# Recognition of a Rieske domain protein by a nanobody

A surface that mixes aromatic rings, positive charges and exposed backbone poses a difficult chemical problem: a binder has to cover the nonpolar parts while replacing the hydrogen bonds that the polar parts would otherwise make with water. Here the surface belonged to a Rieske domain-containing protein from Pseudomonadota, and the binder was a nanobody. All structures and mutational effects described below came from computation, and none was measured in an experiment.

Target sequence: MNTERLLCALDDLPDGGSRGMLREGLDDRLCVVRQGDDVFVWLNDCPHEHRPMEYRQDRFLSGDGRHIVCYAHSAHFDIRTGRCFAGPCIGQRLTKVPALVANGKVWIPVELPSIFD

Starting nanobody: QLQLQESGPGLVKPSETLSLTCTVSGGSVTEDEVAWGWIRQPPGKGLEWIGHILYGVGAFYNPSLENRVTISVDTSKNQFSLKLSSVTAADTAVYYCARHEIYDPDSEHRGQGTLVTVSS

Co-folded model of the target and the binder:
Amino acid sequence: MNTERLLCALDDLPDGGSRGMLREGLDDRLCVVRQGDDVFVWLNDCPHEHRPMEYRQDRFLSGDGRHIVCYAHSAHFDIRTGRCFAGPCIGQRLTKVPALVANGKVWIPVELPSIFD
Amino acid sequence: QLQLQESGPGLVKPSETLSLTCTVSGGSVTEDEVAWGWIRQPPGKGLEWIGHILYGVGAFYNPSLENRVTISVDTSKNQFSLKLSSVTAADTAVYYCARHEIYDPDSEHRGQGTLVTVSS
């Protein structure tokens, strides 16, 4: 039984940038951030109101590329920990999706975490 | 340069609507990727985000207040406004209007604030 699925190739992700993945209708389920060979994957769900974080498709990062941003509440999150450090959601966290980068590919669990757990 | 000035009544009776206006000079309320917002600080408490409006997109509110809050823009006067209905003493606070760039957490520019007291 496979516990992991292929998400994308590493080269599908802009280095120092972000992309939405696993699109359902008009919304992407995942916020994916690349920093060099590191990839951080989060559910695209702002913890305050459970809504998508991006205003424009694929744009999840602050202007300097150092924070994940939820536009609706102007909340800013640490890319590596998912912790909100600015805006109305201080102390709340994004829901992590563990990611493995191997052989130029990005893998995630077959079953994604639930925001209702 | 950029200036934000709050205006409106300093005293509001319970159950009525609190109404404030922010006049913007040195910038435009139609600026892209900019949030025009309201924040308040009740006596002895921390700052509470009320909501903001992004021109051409819409308004977004603190869920605890969203049933009572309206934020709107008047582009002809370069102003944005706050209406908070059905006020109680818990709504007594210093109210600030603010501008921030949604992708820059260090960009906030806040007005000087205005005290609004809810009292009979």
């Amino acid at each position: 039984m496979n516990t992991e699925r292929l998400l994308c190739a590493l080269d599908d992700l802009p280095d120092g940038g972000s992309r939405g993945m696993l699109r359902e209708g008009l919304d992407d389920r995942l916020c994916v951030v690349r920093q060099g060979d590191d990839v951080f994957v989060w559910l695209n769900d702002c913890p305050h109101e459970h809504r998508p974080m991006e205003y424009r498709q694929d744009r999840f990062l602050s202007g300097d590329g150092r924070h994940i941003v939820c536009y609706a509440h102007s909340a800013h999150f640490d890319i590596r920990t998912g912790r909100c450090f600015a805006g109305p959601c201080i102390g709340q966290r994004l829901t992590k999706v563990p990611a493995l980068v191997a052989n130029g590919k990005v893998w995630i669990p077959v079953e994604l975490p639930s925001i209702f757990d | 340069q950029l200036q934000l000035q709050e205006s409106g009544p300093g005293l509001v009776k319970p159950s009525e609507t609190l109404s404030l206006t922010c006049t913007v000079s040195g910038g435009s309320v139609t600026e892209d990727e900019v949030a025009w917002g309201w924040i308040r600080q009740p006596p002895g408490k921390g700052l509470e985000w009320i909501g903001h409006i992004l021109y051409g997109v819409g308004a977004f509110y603190n869920p605890s207040l969203e049933n009572r809050v309206t934020i709107s823009v008047d582009t002809s006067k370069n102003q944005f406004s706050l209406k908070l209905s059905s006020v109680t003493a818990a709504d007594t606070a210093v109210y600030y209007c603010a501008r921030h760039e949604i992708y820059d957490p260090d960009s906030e520019h806040r007005g000087q604030g205005t005290l609004v007291t809810v009292s009979s």

Residues are numbered sequentially along each chain, not by an antibody scheme. In the starting model, D32 and E33 of the binder's first complementarity-determining loop (CDR1) formed salt bridges with target R56, and E33 also paired with target R59. CDR2 lay against target Y55, Y71, A72 and H73, while CDR3 met a patch that included target S62, V69, S74 and H76. Each variant was made from the running best, initially this design, and compared with it.

1. Y103V, in CDR3, made predicted binding much weaker. The tyrosine had rested against target R59, S62 and V69, its backbone hydrogen-bonded to that of target G63. With valine, the nanobody could not be placed reliably on the target, suggesting that a short side chain was unable to anchor the loop. Y103 was retained.

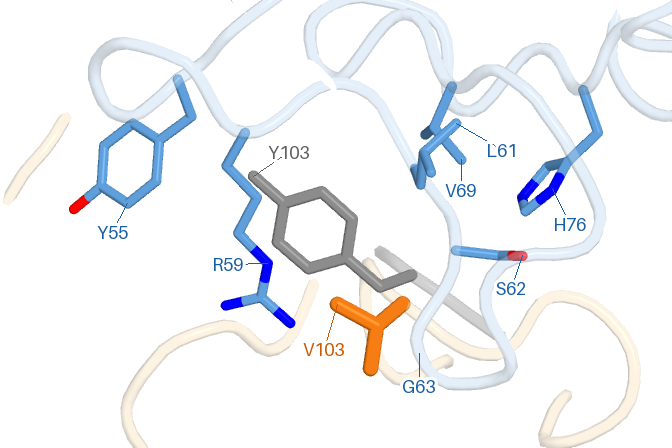
Y103V, laid onto the earlier design's pose, with the old side chain in gray, the new one in orange and target residues including R59, S62, G63 and V69 in blue. Dashes in these pictures mark polar contacts in a single prediction; the description keeps to bonds found in a majority of the models.

2. With D104Y, also in CDR3, predicted binding was stronger. The aspartate had only grazed target H76, whereas the tyrosine lay against target G63, and binder I102 gained contact with target S74. Glycine leaves the backbone accessible, which probably gave the flat ring a surface to cover. This variant became the running best.

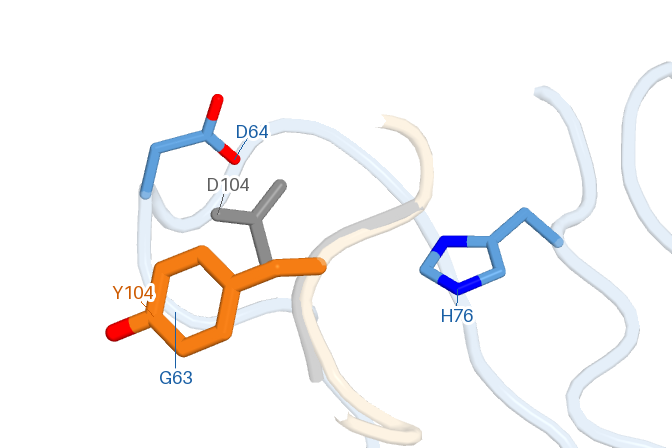
D104Y beside target G63, D64 and H76.

3. The CDR1 mutation A35H strengthened predicted binding. Alanine had made no persistent contact, but histidine formed a hydrogen bond to the backbone of target Y71 and leaned on target H73. Binder D32, E33 and L54 also gained interactions with target Y55, although binder H100 and I102 stopped packing against target S74. The imidazole appeared to fill unused space while supplying a polar partner. A35H was carried forward with D104Y.

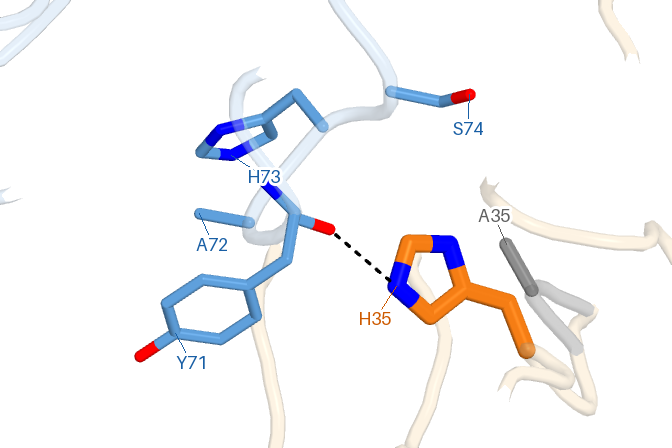
A35H with target Y71, A72, H73 and S74.

4. Predicted binding was much weaker after H52K, in CDR2. The histidine had hydrogen-bonded to the backbone of target A72; lysine made only glancing contact with target A72 and H73, and binder V57 lost its hold on target Y71. Lysine can donate hydrogen bonds too, but its long, flexible chain presumably failed to position the donor as the compact ring had. The mutation was dropped.

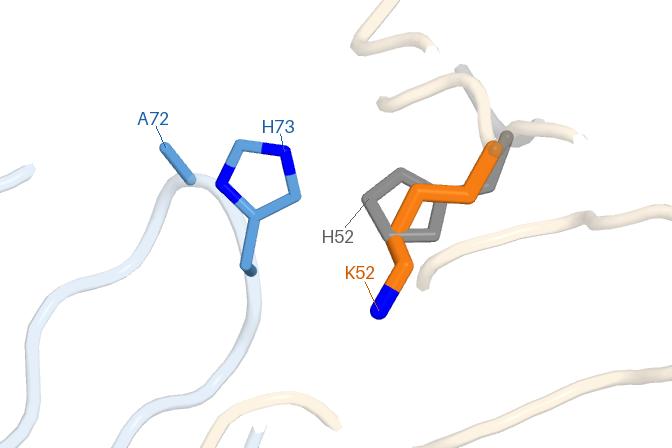
H52K next to target A72 and H73.

5. I102E, in CDR3, greatly weakened predicted binding. Isoleucine had packed against target Y71 and made backbone hydrogen bonds with target S74 and H76. The variant gave no dependable model of the complex, so its contacts could not be read. The cost of removing water from a carboxylate at a nonpolar contact was a plausible cause, and I102 stayed.

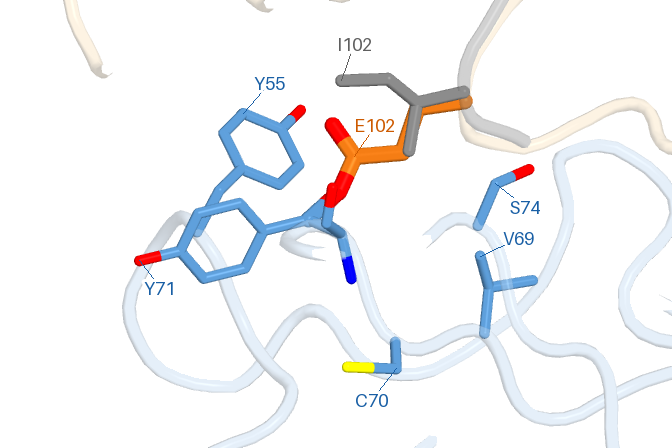
I102E among target Y55, V69, Y71 and S74.

6. I102T, at the same position, gave weaker predicted binding. Threonine still touched target Y71, but the backbone hydrogen bonds with target S74 and H76 disappeared, as did the contact between binder L54 and target Y71. New framework contacts appeared, including an approach of binder E66 to the like-charged target E49. The smaller, more polar residue may have let the nanobody settle differently. The running best was unchanged.

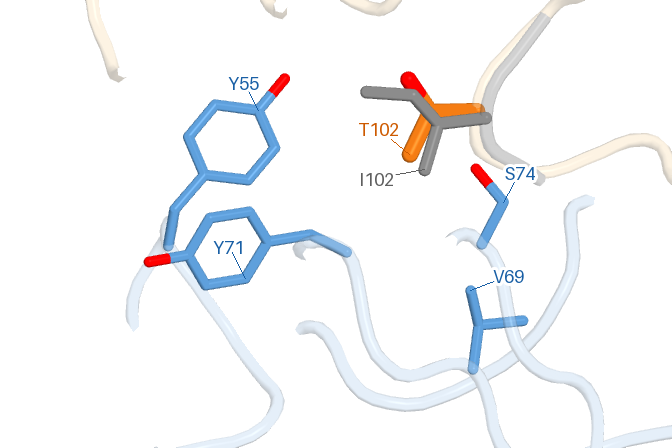
I102T with target Y55, V69, Y71 and S74.

7. Y103M left predicted binding much weaker. Methionine preserved the packing against target S62 and V69 and the backbone bond to target G63, but not the contacts that tyrosine made with target Y55 and R59 in the running best. A broad ring can lie against both aromatic and arginine side chains, and a thin aliphatic chain was apparently a poor substitute. Tyrosine was kept.

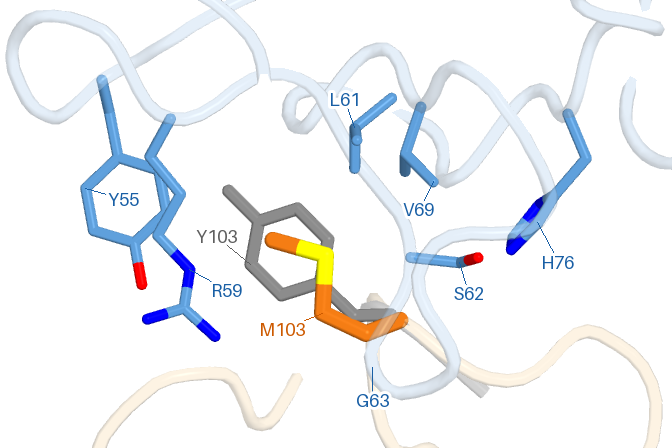
Y103M surrounded by target Y55, R59, S62, G63 and V69.

8. In CDR1, D32G weakened predicted binding. The aspartate had formed a salt bridge with target R56 and had both touched and hydrogen-bonded to target Y55. Glycine made no lasting contact. The loss of these interactions was the simplest explanation, though added loop flexibility may have contributed. The variant was set aside.

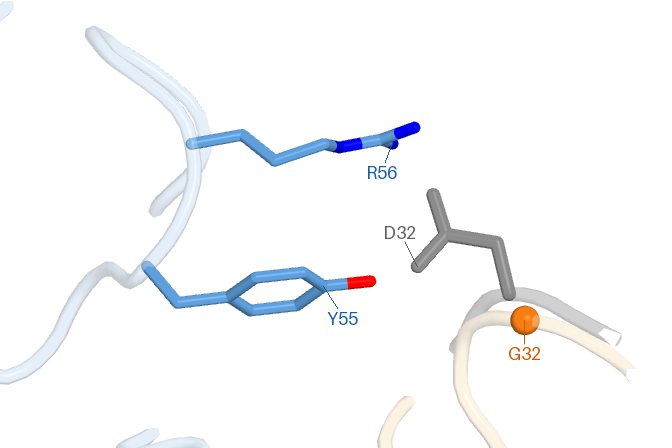
D32G near target Y55 and R56.

9. Y104D, which restored the starting residue, made predicted binding weaker. Packing against target G63 gave way to a marginal contact with target H76. Binder H35 gained a hydrogen bond to target S74, but binder E33, V57 and I102 each lost an interaction. The preference for tyrosine over aspartate thus held with H35 present, and Y104 remained.

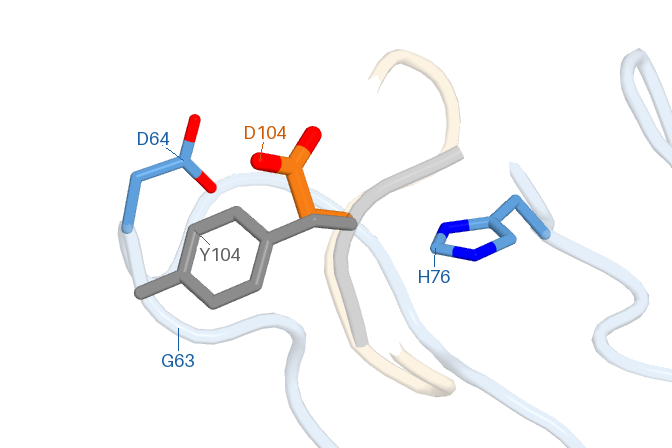
Y104D alongside target G63, D64 and H76.

10. For I102Y, predicted binding was much weaker. No trustworthy arrangement of the complex emerged to compare with the isoleucine's fit against target Y71, but the ring may have been too bulky. Together with the glutamate and threonine variants, this suggested a space suited to a nonpolar side chain of moderate size. Isoleucine was again retained.

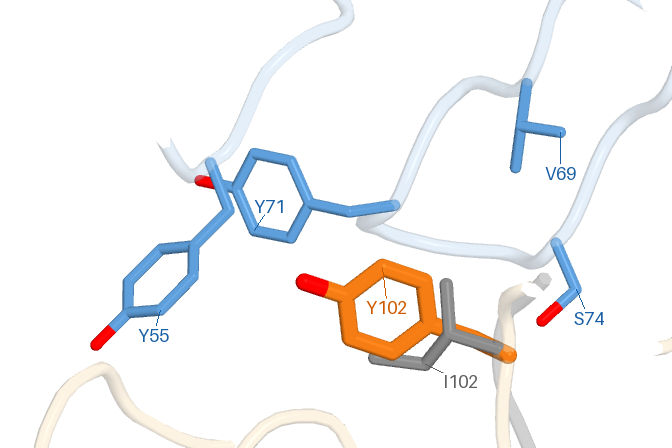
I102Y amid target Y55, V69, Y71 and S74.

11. P105I, further along CDR3, produced stronger predicted binding. Proline had touched only target H76 in the running best, whereas isoleucine also reached target F85 and A86, and binder F60 gained contact with target R51. The benefit could have come from wider nonpolar coverage, from releasing proline's constraint on the backbone, or from both. P105I joined A35H/D104Y in the running best.

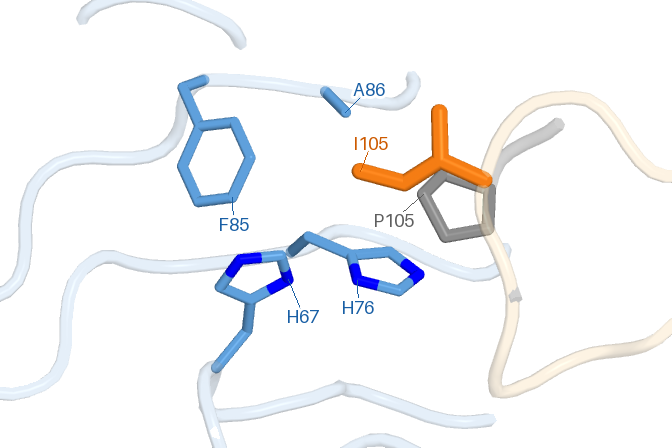
P105I with target H67, H76, F85 and A86.

12. Y103D weakened predicted binding sharply. The complex could no longer be modelled with confidence. Although the tyrosine had lain against target R59, a negative charge evidently did not make up for a ring that also covered target Y55, S62 and V69. The mutation was not kept.

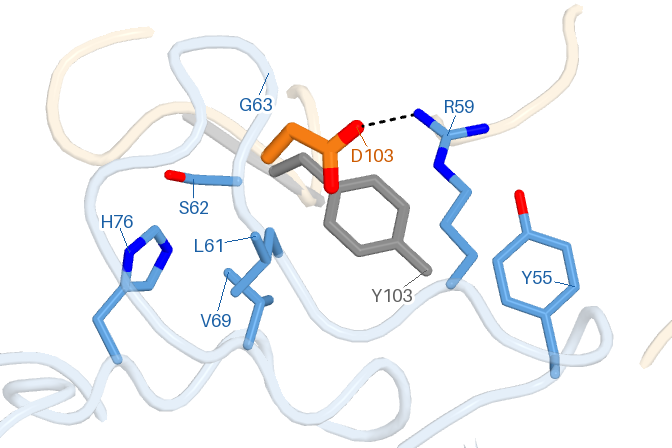
Y103D among target Y55, R59, S62 and V69.

13. With I105Q, predicted binding was weaker. Glutamine kept the contact with target H76 but not those with target F85 and A86. Binder H35 and H52 also ceased to pack against target H73, and binder H100 lost its hydrogen bond to target S74. A flexible polar chain may have seated the loops less well. I105 was retained.

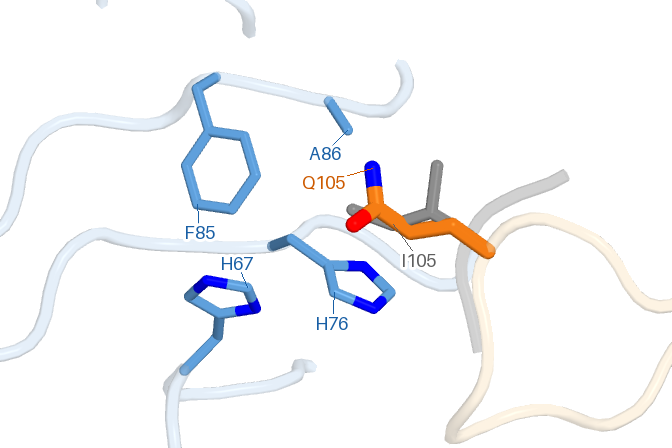
I105Q beside target H67, H76, F85 and A86.

14. Y103T resulted in much weaker predicted binding. Of the tyrosine's partners, threonine kept only target S62, and even the backbone bond to target G63 was lost. Binder E33 gained packing against target Y55 but gave up its salt bridge with target R56. As with valine, a short branched residue seemed unable to span the site, and the running best stood.

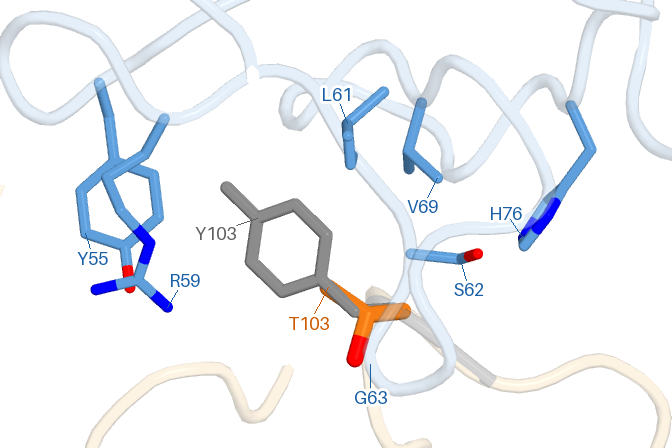
Y103T with target Y55, R59, S62, G63 and V69.

15. Predicted binding was much weaker with Y103L. Leucine packed against target S62, G63 and V69 and preserved the backbone hydrogen bond, but like methionine it missed target Y55 and R59. Binder E33 also lost its backbone bond with target Y55. Hydrophobicity alone therefore appeared insufficient without tyrosine's reach and shape, and Y103 stayed.

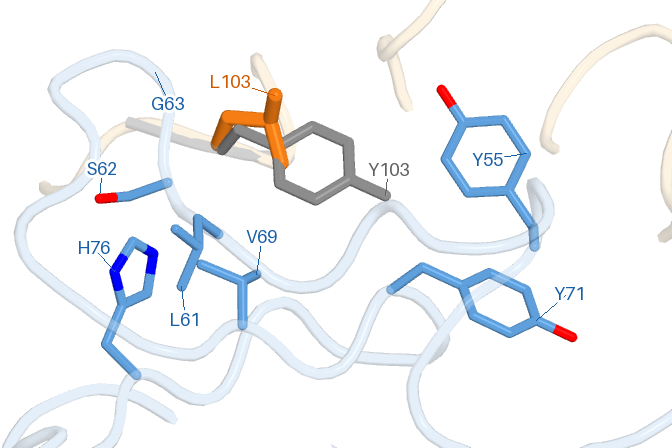
Y103L near target Y55, S62, G63 and V69.

16. L54D, in CDR2, made predicted binding far weaker. Leucine had lain against target Y55 and Y71, whereas aspartate scarcely reached the latter. Binder D32 and E33 lost their hydrogen bonds to target Y55 and binder F60 left target R51, although binder I105 gained contact with target H67. A carboxylate was probably ill suited to this aromatic patch, and the variant was discarded.

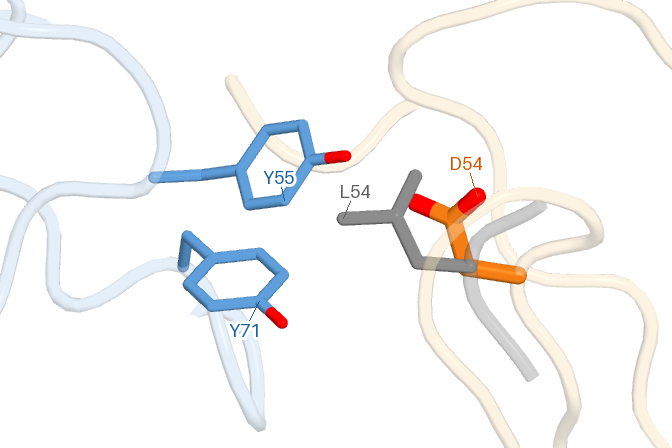
L54D next to target Y55 and Y71.

17. I105T left predicted binding essentially unchanged. Threonine touched target H76 but not F85 or A86, and binder I102 lost its backbone bond with target H76, so the contacts did not explain the tolerance. Threonine shares isoleucine's branching at the β-carbon, which proline and glutamine lack, and that shape may have mattered more than reaching target F85. The running best kept I105.

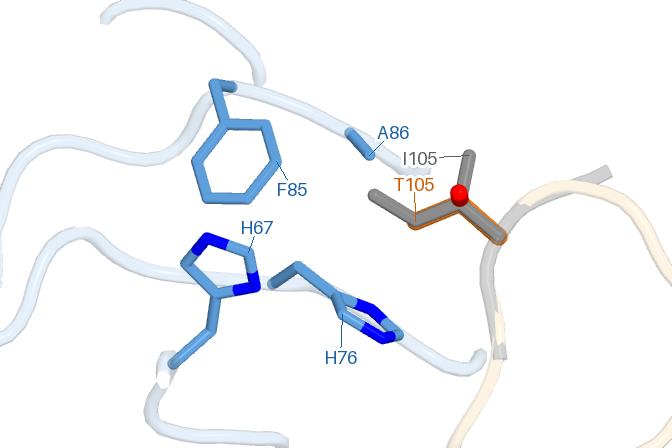
I105T alongside target H67, H76, F85 and A86.

The best design overall was A35H/D104Y/P105I. Its predicted binding was much stronger than that of the starting nanobody, and its interface was modelled with confidence.

Final nanobody: QLQLQESGPGLVKPSETLSLTCTVSGGSVTEDEVHWGWIRQPPGKGLEWIGHILYGVGAFYNPSLENRVTISVDTSKNQFSLKLSSVTAADTAVYYCARHEIYYIDSEHRGQGTLVTVSS

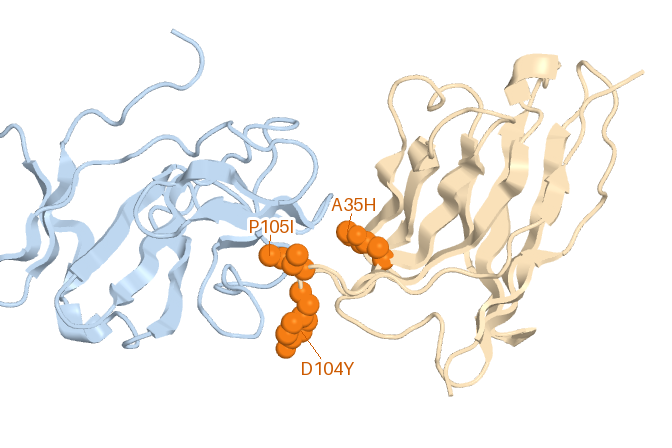
The whole final complex, with the target in pale blue, the binder in pale orange and the side chains of A35H/D104Y/P105I as orange spheres.

Against this target, the predictions favored a CDR3 built around binder Y103, which spanned target Y55, R59, S62 and V69. Every replacement tried there was much weaker in predicted binding, although no other aromatic residue was examined. On either side of it, they favored a medium-sized nonpolar residue at 102, against target Y71, and tyrosine over aspartate at 104, against target G63. At binder position 105, beside target H76, the β-branched isoleucine and threonine served about equally.

In the other binder loops, the predictions favored histidines at 35 and 52 to hydrogen-bond with the backbone of target Y71 and A72, leucine at 54 to cover the target tyrosines, and aspartate at 32 to pair with target R56. Binder E33 also formed salt bridges but was never varied. The changes to avoid were removing the ring at 103, placing a carboxylate at 54 or at 102 to 104, introducing a bulky ring at 102, stripping the side chain from 32, and using long, flexible polar residues at 52 or 105.